The target is a histidine phosphatase family protein from Pseudoalteromonas.

Target sequence: MRHLIIFLLFCTHFAHAEPDSIYLFRHSEKEKGPNPHLTHAGKQRASQLSSLIEGSKPVTLYSTDYNRTLETANALAKDLGVKVQVYNPRELVQFTQDILIQSGTIIIVGHSNTSVELAALFSELAVDKMAESEFSRYFLLQRTGQNYHLSDLQMTFE

Starting minibinder sequence: MVEVELSKRYKLKLIVNGVVVEPAEGVLFQSKKVGRPMALVYAPKHTYPIPIEELENYEVKPADNQ

The predicted pose of the binder on its target:
Amino acid sequence: MRHLIIFLLFCTHFAHAEPDSIYLFRHSEKEKGPNPHLTHAGKQRASQLSSLIEGSKPVTLYSTDYNRTLETANALAKDLGVKVQVYNPRELVQFTQDILIQSGTIIIVGHSNTSVELAALFSELAVDKMAESEFSRYFLLQRTGQNYHLSDLQMTFE
Amino acid sequence: MVEVELSKRYKLKLIVNGVVVEPAEGVLFQSKKVGRPMALVYAPKHTYPIPIEELENYEVKPADNQ
Repeated sequence: MRHLIIFLLFCTHFAHAEPDSIYLFRHSEKEKGPNPHLTHAGKQRASQLSSLIEGSKPVTLYSTDYNRTLETANALAKDLGVKVQVYNPRELVQFTQDILIQSGTIIIVGHSNTSVELAALFSELAVDKMAESEFSRYFLLQRTGQNYHLSDLQMTFE
Repeated sequence: MVEVELSKRYKLKLIVNGVVVEPAEGVLFQSKKVGRPMALVYAPKHTYPIPIEELENYEVKPADNQ
């Protein structure tokens, strides 16, 4: 007979999509002085950062509003085909909350101190201070259930 | 318990046996891992989370100017 009764029990759990991956980069090597630009070495490093990125779409890219961070982020933006969004480095707790309602891959360009703070906020682990001479260190936070696993990494380019 | 606000920055001084031993800063956040407020402490060598109750071991003042 043509009477088919289909009972579909939908669990109304919308998958609350937190980001799968969060990359935290310090700006590349910079000149001296106020609001400095990247050095030649810094521009070379910045041009290679996209090779480190693996993760799901969408890709969202953030930077603080300084020459060194914007120039680092603009190299990523060019290679990844995304726009740079600016964040306030003095409001990092709120910023993490804004990030955690997003999805996909988040890339955050900032400073030695903000990168450590964000790594500690997302992972809720102790994170060693980044020295001012360290430009090859970065953090990767990968979602594992409701938490983030922290990888404290050194850049390697082939 | 110290009167503190989420997301606000504070100057901290760790007190051991009545002596200030380490200057730091901190910010309060809502921990996802333990489901309660905690403090993120920015110490000279590393940044680490502590339970908000441990702020009793610190001299706590709002950070300057905001």

All structures and effects on binding described here are computed predictions, not laboratory measurements.

## Design 1: K33Y and P44E

The starting binder is the first template, and it receives two loop edits, K33Y and P44E. Binder K33 hydrogen bonds to the backbone of target S123, and it rests against target E124 and bonds to it through its own backbone. Binder P44 only grazes target K129.

Predicted affinity is essentially unchanged, so the template stays. The tyrosine bonds to the backbone of target F122 and Y148 and lies against S123, E124 and N147. The backbones of binder A43 and E44 bond to target K129, and binder H46 bonds to target D128. These new contacts may simply offset those given up.

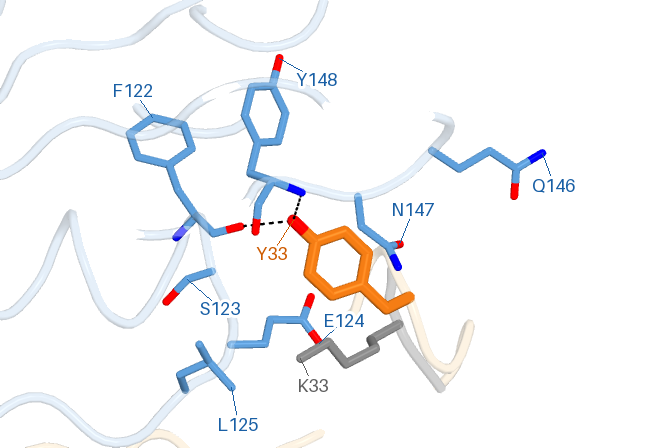
K33Y is shown near target F122, S123, E124 and Y148, with the old side chain in gray, the new one in orange and target residues in blue. Throughout, dashed lines are the polar contacts of just the one model drawn; some don't hold up in repeat predictions, and the text doesn't count them.

## Design 2: L28F and F29L

L28F and F29L swap neighbors on the binder's second strand. L28 hardly reaches target V93, whereas F29 sits against target V93, L121 and E124.

The swap is predicted to weaken binding and is dropped. The binder cannot be placed reliably, so its new contacts are unknown. Leucine may cover the largely nonpolar patch less well than phenylalanine, although either edit could be responsible.

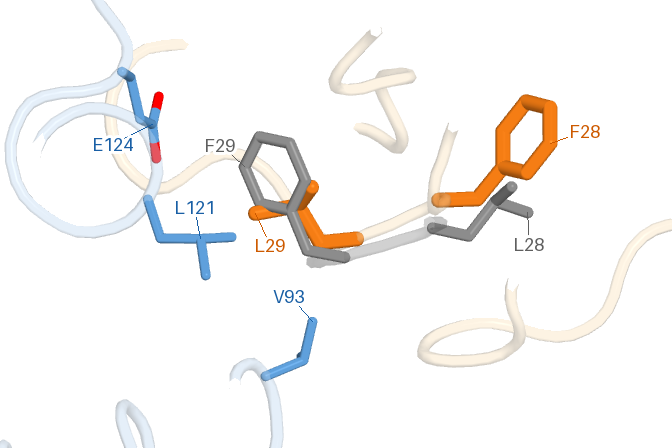
L28F and F29L are shown with target V93, L121 and E124.

## Design 3: L28I and H46N

L28I and H46N alter two peripheral binder residues. L28 brushes target V93, and H46, on the fourth strand, skims target V127, D128 and K129.

The result is a large predicted gain, and this design becomes the template. Both new residues still make only glancing contact, with N46 now also near target A126, so the contacts do not explain the gain. Isoleucine generally suits strands, but neither edit can be credited alone.

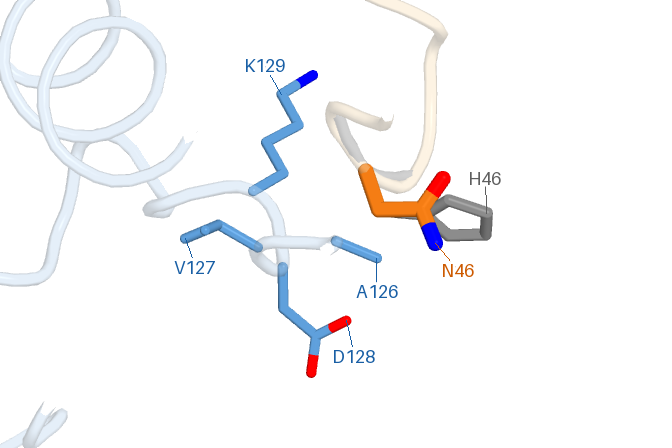
H46N is shown beside target A126, V127, D128 and K129.

## Design 4: S7K

S7K lengthens a side chain on the binder's first strand, where the serine touches target V93.

Predicted affinity increases, and the edit joins the template. The lysine keeps that contact and adds hydrogen bonds to target Q94 and Q97. Its length probably lets it lie along the valine while its amino group reaches polar side chains on the same helix.

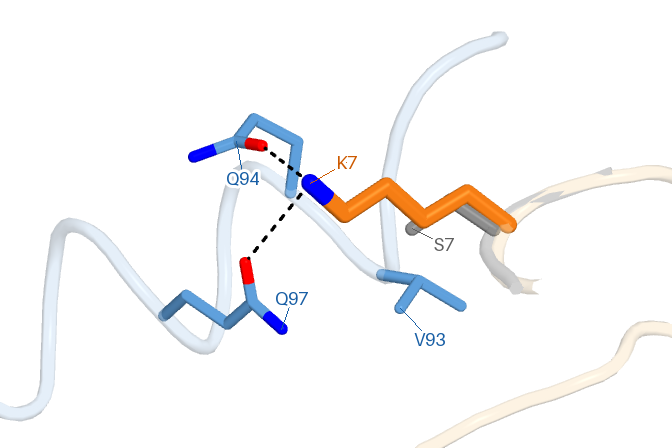
S7K is shown with target V93, Q94 and Q97.

## Design 5: K32R

K32R exchanges one positive residue for another in a binder loop. The lysine forms a salt bridge with target E18, bonds to the backbone of target Q146, and uses its own backbone to bond to target E124.

Predicted binding holds steady, and the template keeps K32. Arginine preserves these interactions and also touches target L100, while binder T47 meets target A120. The shared charge seems to matter more than the added surface.

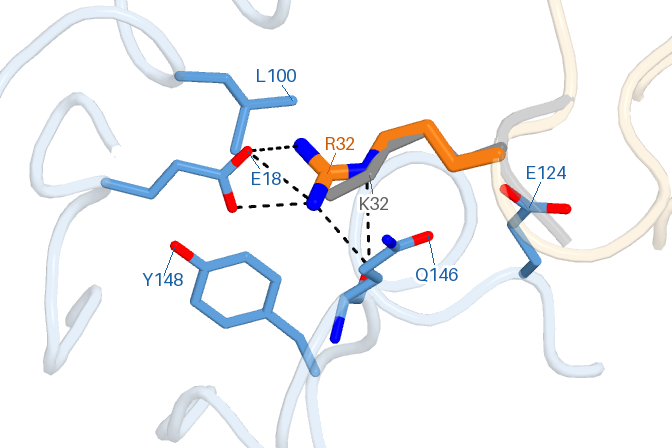
K32R is shown among target E18, L100, E124 and Q146.

## Design 6: F29M

F29M removes the binder's aromatic ring from its seat against target V93, L121 and E124.

A large predicted loss follows, so F29 stays. Methionine reaches target L121 and E124 but misses V93. Hydrogen bonds also disappear between the binder's K33 backbone and target E124, and between binder Y42 and target E117. The broad, rigid ring likely fills this patch and steadies nearby contacts, which would also fit the loss in design 2.

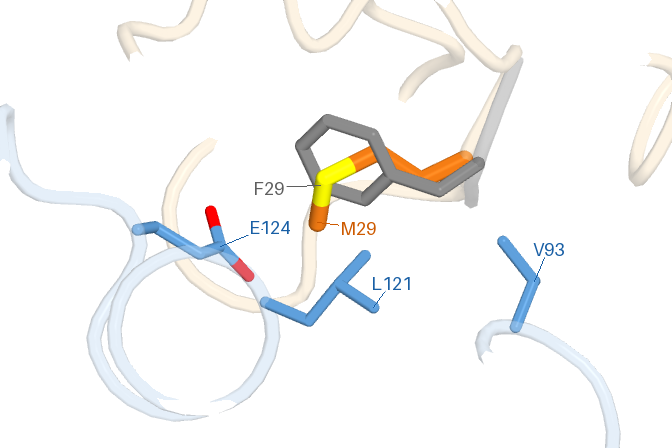
F29M is shown against target V93, L121 and E124.

## Design 7: S31Y

S31Y puts a bulky ring on the binder's second strand, in place of a serine that hydrogen bonds to target E124.

Predicted affinity decreases sharply, and the edit is discarded. No dependable bound arrangement emerges. Tyrosine also has a hydroxyl group but holds it much farther from the backbone, so it plausibly crowds the site and misses the glutamate.

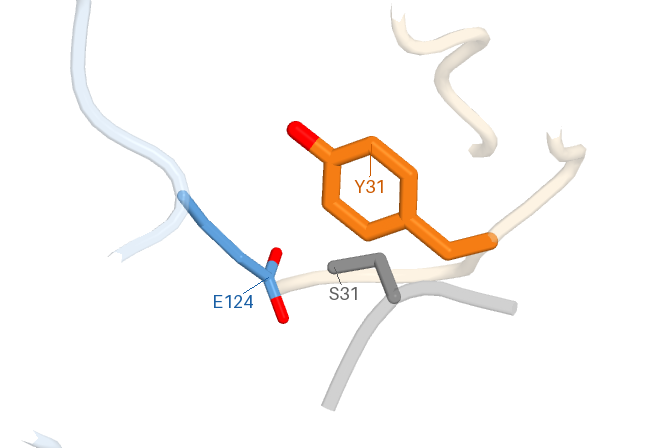
S31Y is shown near target E124, with the variant laid onto the template's pose.

## Design 8: K7I and P49N

K7I and P49N change separate parts of the interface. Binder K7 contacts target V93, Q94 and Q97, while binder P49, on the fourth strand, rests on target E124 and L125.

Together they are predicted to weaken binding greatly, and neither is kept. The binder's position becomes uncertain. Isoleucine cannot make lysine's side-chain hydrogen bonds, and asparagine replaces a nonpolar ring with a polar group, so either could contribute.

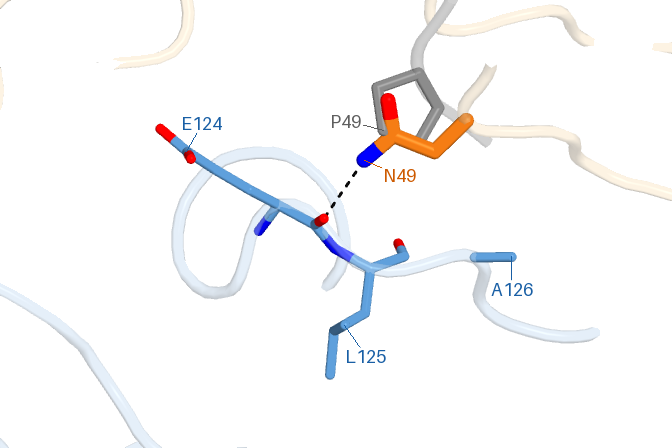
P49N is shown with target E124, L125 and A126.

## Design 9: K32S

K32S shortens and neutralizes the binder residue that pairs with target E18 and bonds to target E124 and Q146.

This is a predicted loss, and the template is retained. Serine keeps the backbone bond to target E124 and adds another hydrogen bond to it, but the links to target E18 and Q146 are gone. Since arginine is tolerated here, the position appears to favor reach and positive charge.

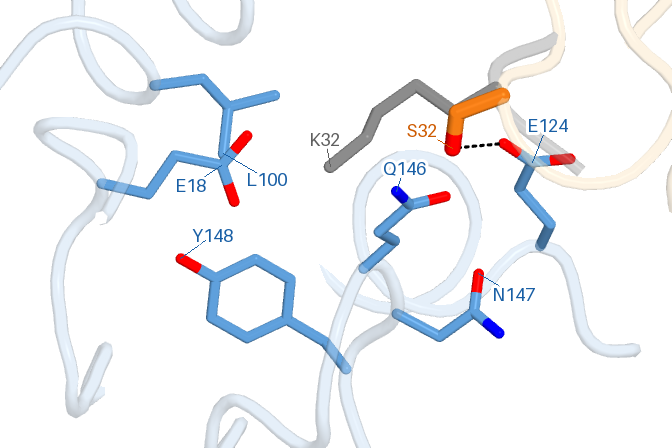
K32S is shown among target E18, E124 and Q146.

## Design 10: K7E and P49Q

K7E reverses the binder's charge beside target V93, Q94 and Q97. P49Q replaces the proline lying against target E124 and L125.

The predicted loss is large, and both edits are set aside. The modelled complex is too uncertain to supply new contacts. Glutamate may fail to reproduce lysine's bonds, or glutamine may fit poorly in the proline's place. As in design 8, the two effects cannot be separated.

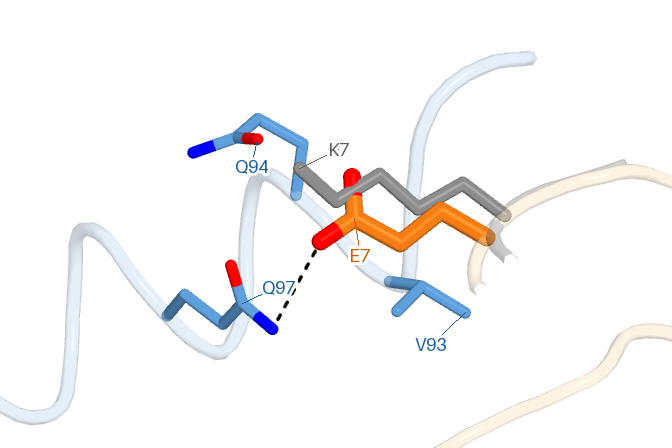
K7E is shown with target V93, Q94 and Q97.

## Design 11: Y42I and Y48R

Y42I and Y48R replace two binder tyrosines. Y42, on the third strand, touches and hydrogen bonds to target E117, and Y48, on the fourth, leans on target A126.

The pair is predicted to strengthen binding, and both edits enter the template. Binder I42 still touches target E117 without the hydrogen bond, R48 keeps the contact with target A126, and binder T47 settles against target A120. Added positive charge may suit a target loop carrying E124 and D128, but no new salt bridge appears, and the edits are not tested separately.

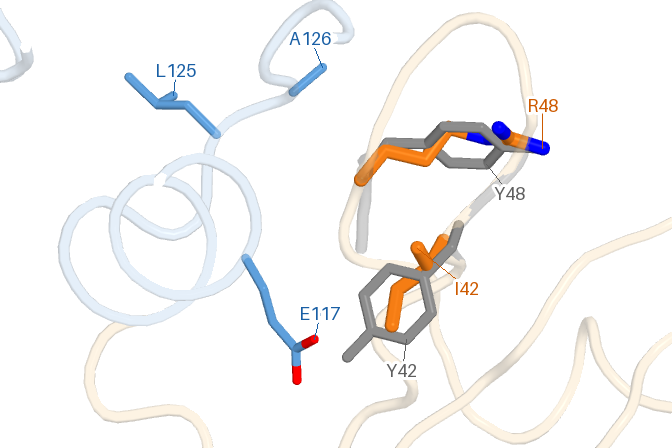
Y42I and Y48R are shown with target E117, L125 and A126.

## Design 12: V27L and R48E

V27L enlarges a binder residue that touches target V93, and R48E reverses the charge next to target A126.

Predicted affinity decreases steeply, so the template stands. The leucine still meets target V93, but the glutamate shifts to target L125. Binder K45 loses its backbone bond to target K129, and binder K33 and T47 lose contact with target N147 and A120, respectively. Binder E25 also comes close to the like-charged target E117. Repulsion from this acidic surface, extra bulk at position 27, or both may displace the binder.

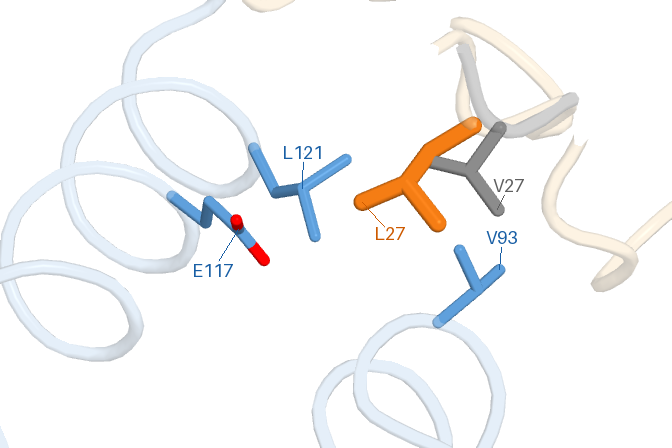
V27L is shown with target V93, E117 and L121.

## Design 13: F29L and P44I

F29L replaces the binder ring that covers target V93, L121 and E124, while P44I replaces a loop proline at the fringe of target K129.

The outcome is a large predicted loss, and neither edit is carried forward. No trustworthy placement is available to inspect. Every design lacking F29 fares worse, which points toward the missing ring, although freeing the loop from its proline may add to the cost.

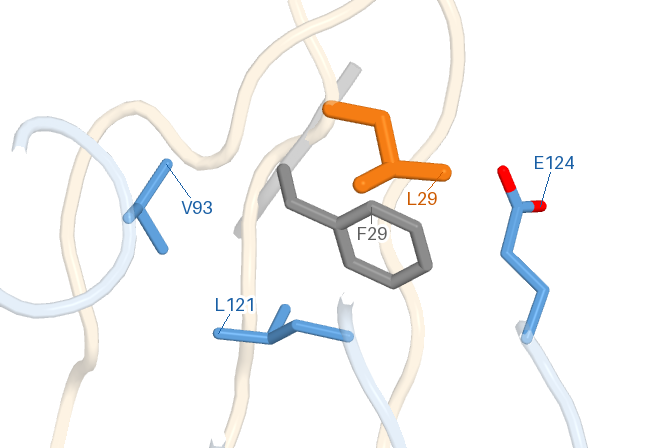
F29L is shown near target V93, L121 and E124, with the variant laid onto the template's pose.

## Design 14: R48M

R48M removes the charge from the binder side chain resting on target A126.

There is no appreciable change in predicted affinity, and R48 remains. Methionine makes the same contact, so a long nonpolar stretch seems sufficient. This argues against positive charge as the main source of the gain in design 11.

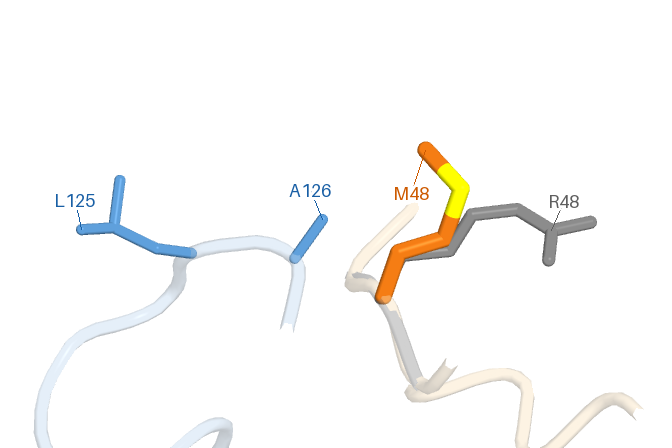
R48M is shown beside target L125 and A126.

## Design 15: K33R and K45N

K33R and K45N alter two binder loop lysines. K33 bonds to target S123 and E124 and touches N147, while K45 pairs backbone to backbone with target K129.

Predicted binding stays level, and the template is unchanged. Arginine loses the bond to target S123 but retains the other contacts, and asparagine preserves the backbone pairing. The tolerance probably arises because the retained hydrogen bonds use the binder's main chain.

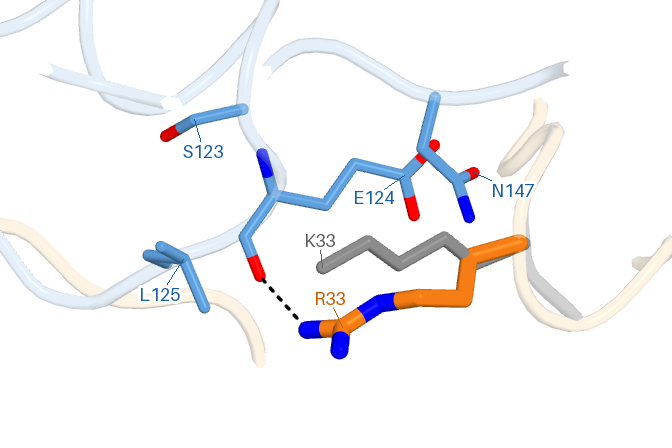
K33R is shown with target S123, E124 and N147.

## Design 16: K32R and P49M

K32R returns at the salt bridge with target E18, now with P49M, which replaces the proline against target E124 and L125.

The combination is predicted to be about neutral and is not adopted. Arginine again keeps the lysine's interactions and reaches target L100, while methionine touches only target E124. Binder T47 gains a bond to the backbone of target V127, and binder R48 leaves target A126. Proline thus seems replaceable at position 49, at least by a nonpolar residue.

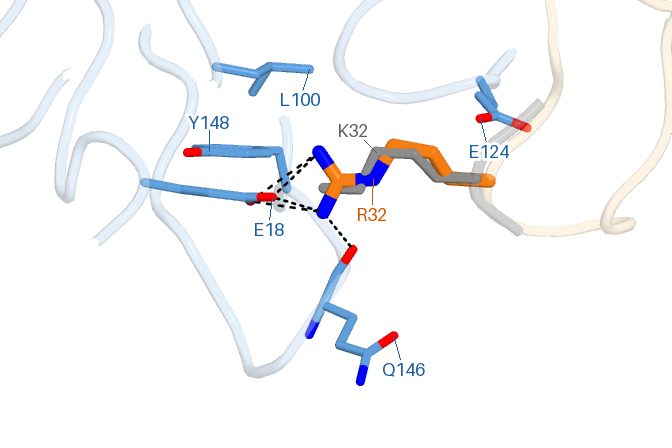
K32R is shown near target E18, L100, E124 and Q146.

## Design 17: S31N and T47I

S31N enlarges the binder serine that bonds to target E124. T47I replaces a threonine that touches target A120 and pairs with the backbone of target V127.

Predicted affinity decreases, and both edits are left out. Isoleucine keeps the backbone pairing and spreads over target V116, E117, A120 and K129, and binder L40 and A43 also gain contacts. However, asparagine scarcely reaches target E124, and binder K33 loses its hold on target S123 and E124. Disruption there may outweigh the added packing, consistent with design 7, though neither edit is isolated.

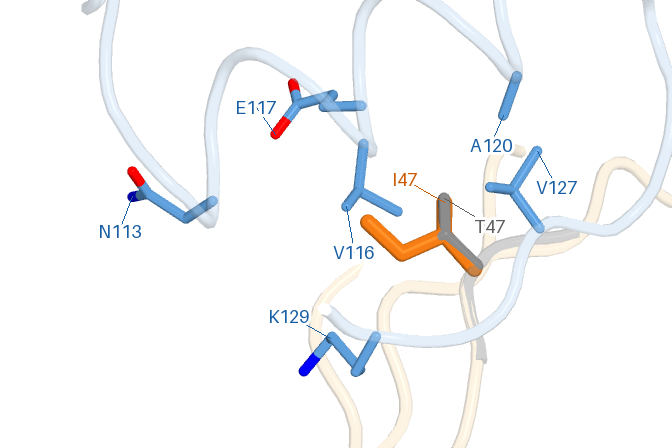
T47I is shown with target V116, E117, A120, V127 and K129.

## What the predictions favor

The best overall is design 11, which carries S7K, L28I, Y42I, H46N and Y48R. It shows a large predicted gain over the start, and its interface is modelled with confidence.

Final sequence: MVEVELKKRYKLKLIVNGVVVEPAEGVIFQSKKVGRPMALVIAPKNTRPIPIEELENYEVKPADNQ

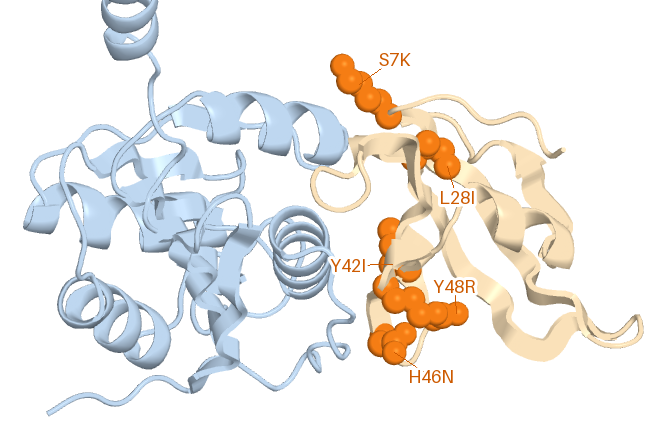
The final complex is shown with the target in pale blue, the binder in pale orange and side chains that differ from the start as orange spheres.

Against the target's helices, the predictions favor phenylalanine at binder position 29, covering target V93 and L121, and lysine at position 7, reaching target Q94 and Q97. Binder V27, L40 and I42 supply further packing, and binder R9 pairs with target E117.

Along the target's loops, they favor a small hydrogen-bonding serine at binder position 31, facing target E124, and a long positive side chain at position 32, facing target E18. Binder positions 45 and 47 pair with the target's backbone, while positions 33, 45 and 48 accept some variety. Binder I28 with N46, and I42 with R48, are supported as pairs.

The predictions argue against removing the ring at binder position 29, adding bulk at 31, or putting a short neutral residue at 32. More tentatively, because these edits come in pairs, they disfavor isoleucine or glutamate at 7, polar amides at 49, and leucine at 27 combined with glutamate at 48.